Substitutions in a nanobody designed against a PemK/MazF family toxin

The target is a type II toxin-antitoxin system PemK/MazF family toxin from Eubacteriales, possibly a single domain of it: MELHRYDIIEAELAYGTGSIQKKRRPYIIVSNEKGTANASIITVMPLTHIIKKQHLPVHGCLQAESETGLSMYSMILGEQPQTICKEEVIKKLGNVSDKKQRNNVNKVCFNTFFFGENIDWEEVLA

The starting binder is a nanobody (VHH): QVQLQESGGGLVQAGGSLRLSCTTSGLLSEYAVLSWFRQAPGEEREFVGAITLGTGHTDYADSVKGRFTISRDNAKNTFYLQMNSLKTEDTAVYYCAASEDDYPVTLDNLDYWGQGTQVTVSS

The two are predicted to dock like this:
Amino acid sequence: MELHRYDIIEAELAYGTGSIQKKRRPYIIVSNEKGTANASIITVMPLTHIIKKQHLPVHGCLQAESETGLSMYSMILGEQPQTICKEEVIKKLGNVSDKKQRNNVNKVCFNTFFFGENIDWEEVLA
Amino acid sequence: QVQLQESGGGLVQAGGSLRLSCTTSGLLSEYAVLSWFRQAPGEEREFVGAITLGTGHTDYADSVKGRFTISRDNAKNTFYLQMNSLKTEDTAVYYCAASEDDYPVTLDNLDYWGQGTQVTVSS
Repeated sequence: MELHRYDIIEAELAYGTGSIQKKRRPYIIVSNEKGTANASIITVMPLTHIIKKQHLPVHGCLQAESETGLSMYSMILGEQPQTICKEEVIKKLGNVSDKKQRNNVNKVCFNTFFFGENIDWEEVLA
Repeated sequence: QVQLQESGGGLVQAGGSLRLSCTTSGLLSEYAVLSWFRQAPGEEREFVGAITLGTGHTDYADSVKGRFTISRDNAKNTFYLQMNSLKTEDTAVYYCAASEDDYPVTLDNLDYWGQGTQVTVSS
């Protein structure tokens, strides 16, 4: 299966402790394109249909469109990035192809690590 | 433990209207999503629309937006799919389905399915 950044995928992930059941749910791939294409491991963020605290910088919304394969208006949980093996991807639902929606994804990723941080970007990017 | 039963299917002429009903038994959480899917012969089931119980928010597939509407009655044990301006490509078996989880529904993550009701749109 060929995977790309901004892909909406379905996976059934193993998780922490307790009696929580594994369930198939949609995720968005947020690892960069080169890493996503070449590595065996990708980074994803889960999606929810529960639209709470959507104003938080680590949250971003995605439209239900044929290109994304999402049936429902969804929110990215940017505070919950997960590293998974590509073999854990059950199927590809679609891709976020719209530039505005891609920018929303990028804002979530940026804010997840940098919101409120005082970064010397000139030095970091030099 | 949740049981779903569809009714209201039948034969209708193109341009016409039909209302499907789905009766639910058992308790559903406020996070539950009630949805309609359809399956034409030789095709996969496809999403038609959904309503989230706690918020009343609805989502529709692009192919049916503006023509189909999901609603619930005041008793909250039945939800409906009002289908207007029907086309021959709307011919399918229609299923109601439910999930009680906080993640968006997919074809593969629905907890409960009805038996289906046939809708046939003639030209």

Residues are numbered sequentially along each chain, with no antibody numbering scheme. Nothing here rests on a binding experiment: every structure and every effect is computed.

The site on the target combines strand residues, including Glu10, Arg24 to Pro26, Leu47 and Thr48, with loops carrying Lys22, His49 to Lys52 and Ser71 to Tyr73. The nanobody's CDR3 supplies most of the contacts, running from Asp101 beside target Lys23 and His49 to Asn109 against target Arg24. CDR1, CDR2 and framework Phe47 meet the target's His49 and Met72 loops. The starting design is the current lead until a mutant surpasses it.

We begin with T52N in CDR2, where the threonine only grazes target His49 and Met72. Computed binding goes down sharply. The mutant has no reliable placement on the target, and such slight original contacts do not explain so large an effect.

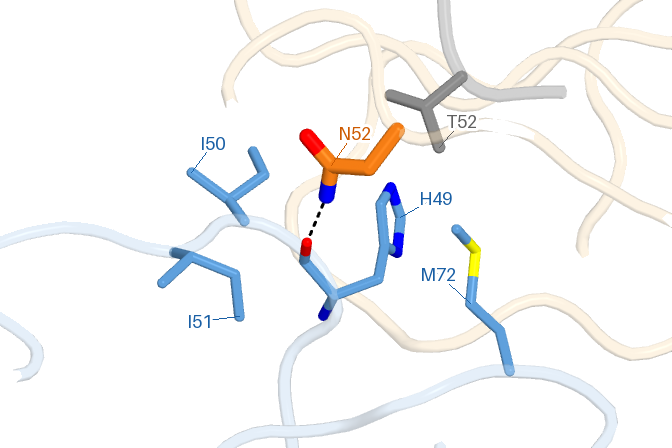
T52N near target His49, Ile50, Ile51 and Met72, with the old side chain in gray, the new one in orange and target residues in blue. The close-ups each come from a single predicted structure, whose polar contacts are dashed; the text goes by what most predictions agree on, which may be fewer bonds.

Next comes Y31R+V33F+D59G+D108T. In CDR1, Tyr31 lies against target Ile50 and makes a backbone hydrogen bond to target His49, while Val33 rests on target His49 and Met72. Asp59 in CDR2 touches that methionine and hydrogen-bonds to the backbone of target Tyr73. Asp108 in CDR3 forms salt bridges with target Arg24 and Lys91 but also sits against target Glu10. Together the substitutions send computed binding far down, leaving no trustworthy model of the complex. With all three CDRs altered, no single change can be blamed.

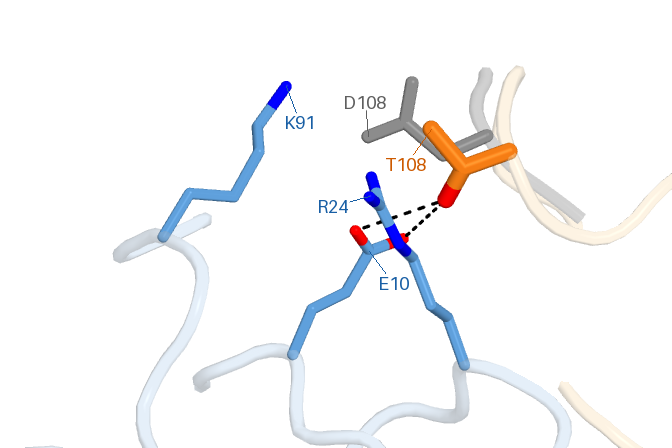
The D108T substitution with target Glu10, Arg24 and Lys91.

P104E replaces a CDR3 proline nestled among target Pro26, Leu47, Thr48 and Met72. There is a large fall in computed binding, and the position of the nanobody becomes uncertain. Glutamate probably suits this spot poorly because it brings a charge into mostly nonpolar surroundings and gives up the ring that restrains the loop.

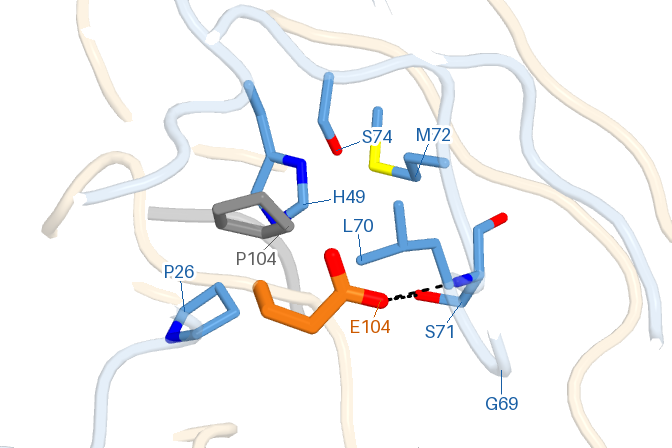
P104E among target Pro26, His49, Ser71 and Met72.

D102N turns a CDR3 carboxylate into an amide. Asp102 touches target Ile50 and makes backbone-mediated hydrogen bonds with target Thr48 and His49. Computed binding drops steeply, and no dependable pose emerges. Asparagine is nearly the same shape and could in principle keep those bonds, so the negative charge may be what matters, with target Arg25 nearby.

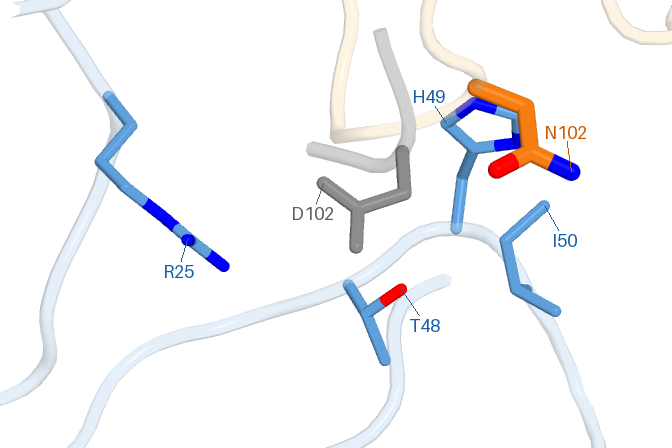
D102N, laid onto the earlier design's pose, with target Arg25, Thr48, His49 and Ile50.

D108P removes the aspartate that pairs with target Arg24 and Lys91 while crowding the like-charged target Glu10. Computed binding again goes a long way down. There is no credible pose to inspect, but proline restricts the backbone and lacks an amide hydrogen, and this part of CDR3 may not accommodate that.

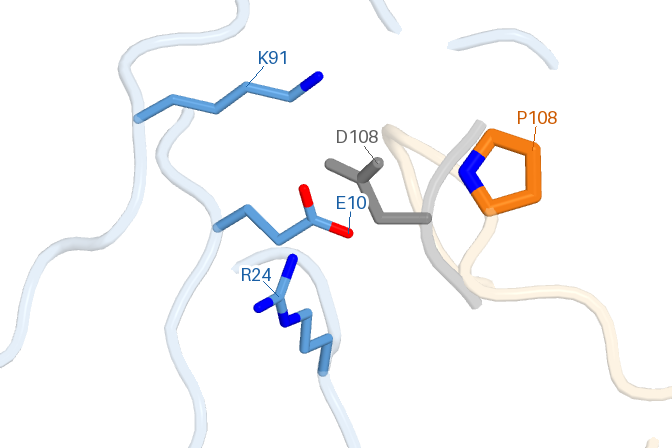
D108P, superposed on the earlier design's pose, beside target Glu10, Arg24 and Lys91.

D108G takes away the same aspartate, with its salt bridges to target Arg24 and Lys91 and its close approach to target Glu10. Computed binding goes up, and this mutant becomes the current lead. Gly108 only brushes target Glu10 and Arg24, and the nanobody's Pro104 loses touch with target Met72. Relief of the repulsion may outweigh the lost salt bridges. Proline removes the charge too, however, so the backbone freedom or small size of glycine probably matters as well.

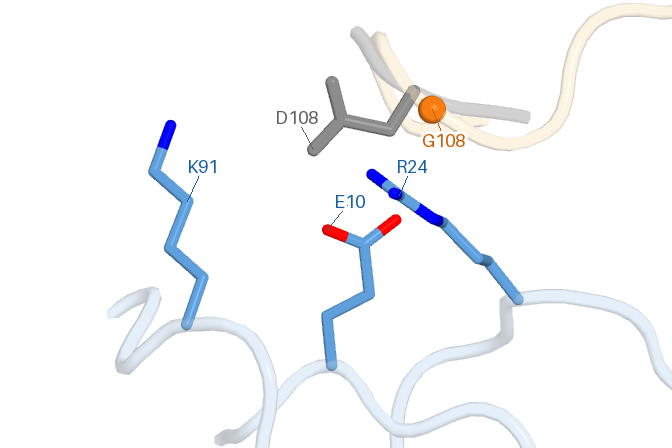
D108G beside target Glu10, Arg24 and Lys91.

On that background, Y103D+V105P+T106K+G108K rewrites much of CDR3. Tyr103 lies against target Lys23 and Arg25, and Val105 touches target Met72 and makes a backbone hydrogen bond to target Ser71. Thr106 hydrogen-bonds to target Glu10 and rests on target Pro26, while Gly108 contributes little contact. Computed binding falls heavily, with no convincing placement. Proline could disturb the backbone bond, and the lysines bring positive charge close to target Arg24, but these possibilities cannot be separated.

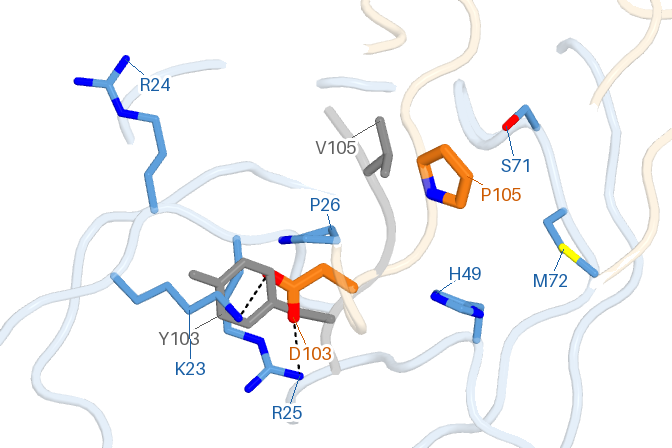
Y103D+V105P with target Lys23 to Pro26, His49, Ser71 and Met72.

T52N is now made in the Gly108 lead, where Thr52 still only skims target His49 and Met72. The result is a large decrease in computed binding. The complex is again poorly defined, and the contacts offer no explanation.

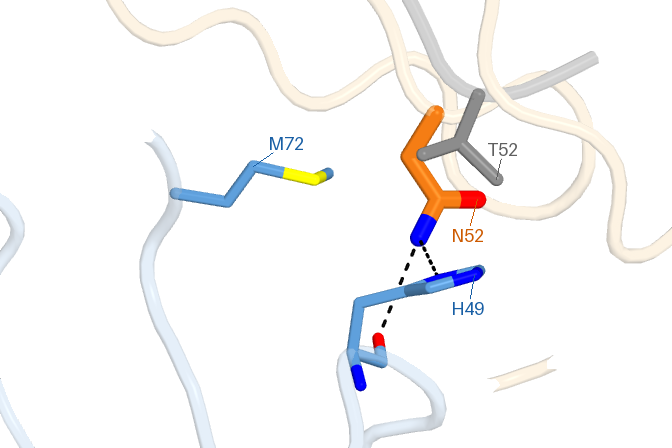
T52N next to target His49 and Met72.

In D59S+Y103W+P104S+N109H, Asp59 starts out against target Met72 and bonded to the backbone of target Tyr73, and Tyr103 lies on target Lys23 and Arg25. Pro104 contacts target Pro26, Leu47 and Thr48, and Asn109 leans on target Arg24 and hydrogen-bonds to its backbone. Computed binding goes far down, and the mutant finds no reliable pose. Losing the proline is a plausible cause, given P104E, though the bulkier tryptophan or either other substitution could contribute.

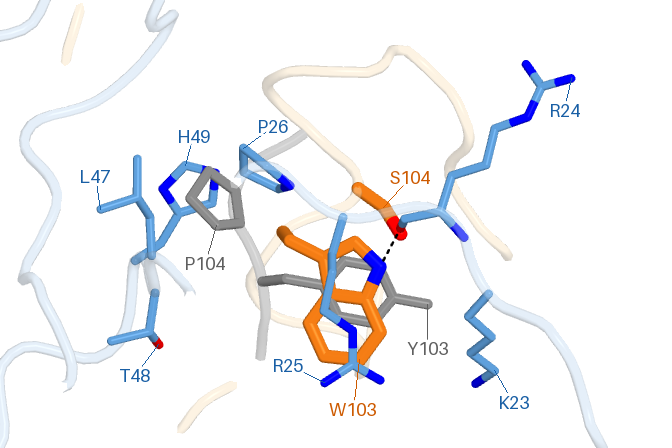
Y103W+P104S with target Lys23 to Pro26 and Leu47 to His49.

V105L lengthens the CDR3 side chain that rests on target Met72, at a residue with a backbone hydrogen bond to target Ser71. Conservative as it looks, it lowers computed binding greatly and leaves the pose in doubt. Leucine may be too long for the space, or valine's branching close to the backbone may help hold the loop in shape.

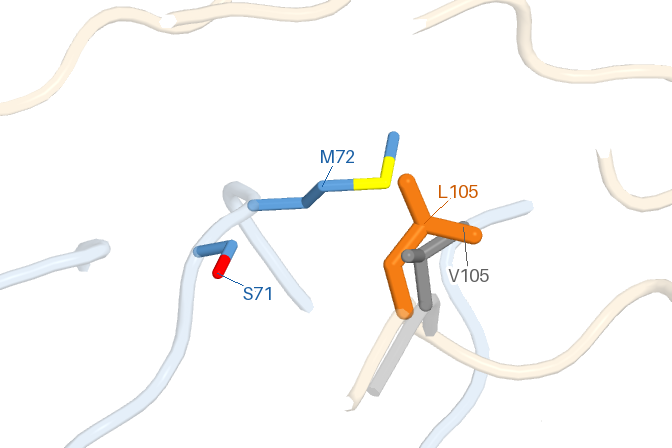
V105L beside target Ser71 and Met72.

Y103A strips away the aromatic ring lying against target Lys23 and Arg25. Computed binding rises strongly, making this the current lead, with D108G retained. Ala103 still touches target Arg25, and its neighbours gain contacts: Asp101 now lies against target Lys23, while Asp102 acquires a salt bridge to target Arg25 and a further hydrogen bond to target Thr48. The ring seems to have kept these aspartates from settling against the target. The new salt bridge also fits the idea that Asp102 needs its charge.

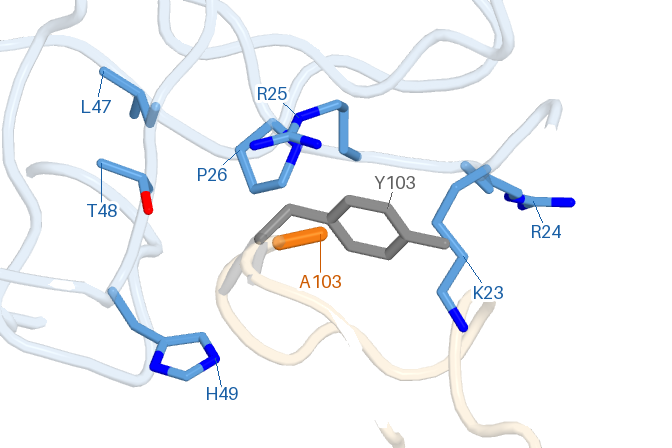
Y103A with target Lys23 to Pro26 and Leu47 to His49.

H57Y+A103Y+V105L+G108D restores two starting residues and changes two others. His57 in CDR2 only just reaches target Tyr73, Ala103 touches target Arg25, Val105 meets target Ser71 and Met72, and Gly108 grazes target Glu10 and Arg24. Down goes computed binding, by a wide margin, with no dependable pose. That is consistent with undoing both gains and adding a leucine that was already unfavorable alone. Nothing can be concluded about H57Y itself.

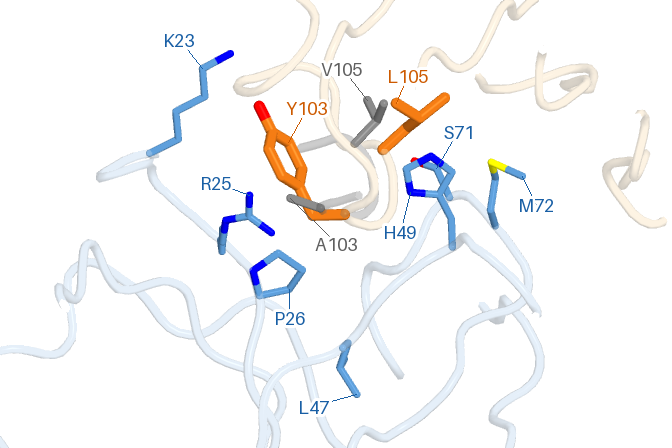
A103Y+V105L with target Lys23, Arg25, His49, Ser71 and Met72.

V33A shortens the CDR1 residue that sits on target His49 and Met72. Computed binding holds about level, and the current lead keeps its valine. Alanine still touches both target residues. In addition, the nanobody's Ala50 now contacts target Met72, and its Thr52 rests on and hydrogen-bonds to target His49, so the neighbours appear to make up for the missing bulk.

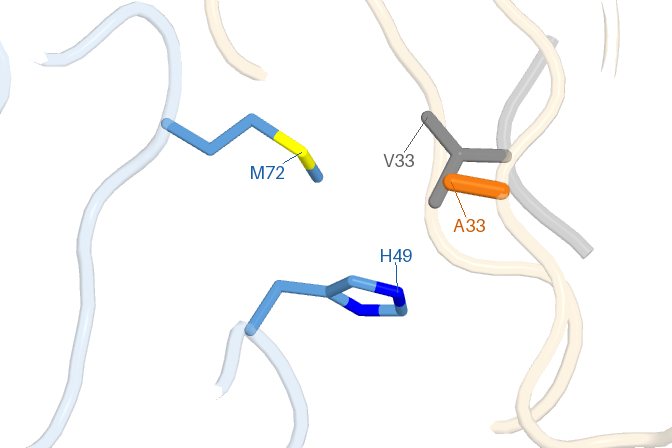
V33A against target His49 and Met72.

D101I puts a hydrophobic side chain in place of the CDR3 aspartate that lies against target Lys23, forms a salt bridge with it and makes a backbone hydrogen bond to target His49. Computed binding goes down. Isoleucine keeps the packing and the backbone bond but cannot pair with the lysine's charge. Nearby, Asp102 loses a hydrogen bond to target Thr48, and Pro104 trades contact with target His49 for target Met72. The lost salt bridge and this small rearrangement probably account for the decline.

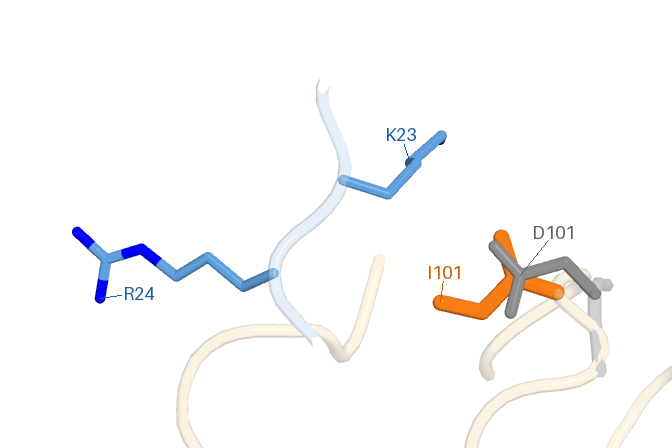
D101I near target Lys23 and Arg24.

T52N is then made in the lead carrying Ala103 and Gly108, whose Thr52 remains at the fringe of target His49 and Met72. Computed binding decreases, though less severely than on the earlier backgrounds. This time there is a pose to read, and Asn52 hydrogen-bonds to target His49. The contacts do not explain the loss, but they show that a new hydrogen bond need not improve a design.

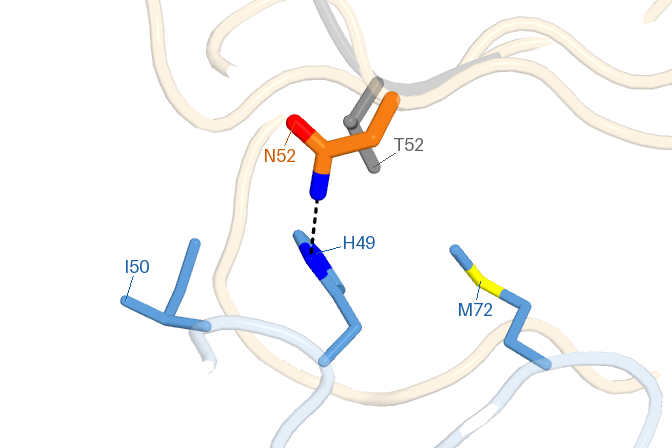
T52N with target His49, Ile50 and Met72.

A32S+T52N+L53G+H57R alters CDR1 and CDR2 together. Ala32 and Leu53 have no persistent contact with the target, Thr52 grazes target His49 and Met72, and His57 grazes target Tyr73. Computed binding goes up, and the mutant takes over as the current lead. Ser32 and Gly53 make no lasting contact either, Asn52 brushes target His49, and Arg57 brushes target Ile51 and Tyr73. The clearer changes lie elsewhere: the nanobody's Glu30 gains a salt bridge to target Lys52, and Asp101 shifts from target Lys23 to pack and pair with target Lys22. The substitutions may act indirectly by reshaping the loops. None can be credited individually, least of all T52N, which lowers computed binding whenever it is made alone.

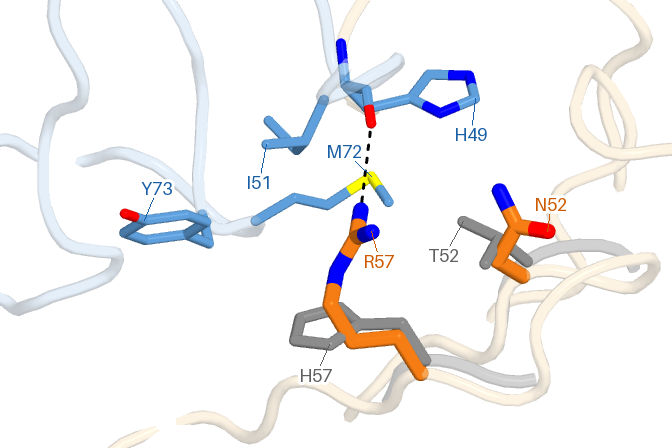
H57R+T52N with target His49, Ile51, Met72 and Tyr73.

This mutant is the best design of the run. It carries A32S+T52N+L53G+H57R+Y103A+D108G, has a confidently modelled interface, and its computed binding is far above that of the start: QVQLQESGGGLVQAGGSLRLSCTTSGLLSEYSVLSWFRQAPGEEREFVGAINGGTGRTDYADSVKGRFTISRDNAKNTFYLQMNSLKTEDTAVYYCAASEDDAPVTLGNLDYWGQGTQVTVSS

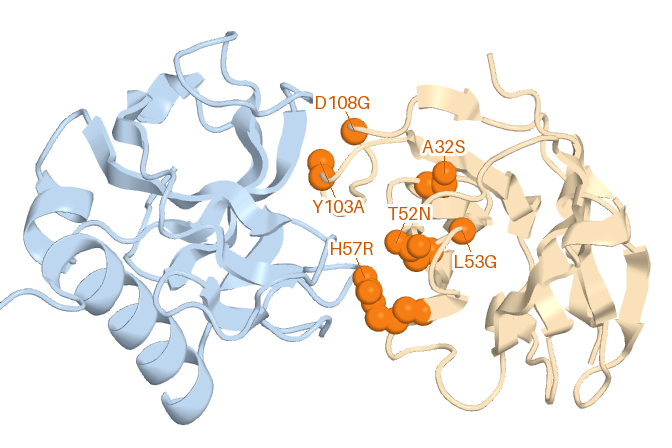
The whole final complex, with the target in pale blue, the nanobody in pale orange and the side chains that differ from the start as orange spheres.

For this target, the predictions favor an interface carried by CDR3, with acidic side chains facing the basic stretch from target Lys22 to Arg25. Asp101 pairs with a lysine there, joined at target Lys22 by Asp111 in the final model, and Asp102 pairs with target Arg25 while bonding to target Thr48 and His49. Position 103 does best small, as alanine. Proline at 104 fits against target Pro26 and Leu47, valine at 105 against target Met72, and glycine at 108 beside target Glu10 and Arg24. Thr106 and Asn109 hydrogen-bond to those last two target residues, though neither is tested alone.

Around that core, the final model places the nanobody's Glu30 at target Lys52, Tyr31 on target Ile50, Phe47 on target Ser71, Asp59 at the backbone of target Tyr73 and Asp62 at target Ser66. Position 33 takes either valine or alanine against target His49 and Met72. The predictions argue against neutralizing Asp101 or Asp102, a tyrosine ring at 103, glutamate at 104, leucine at 105, aspartate or proline at 108, and asparagine at 52 without accompanying changes.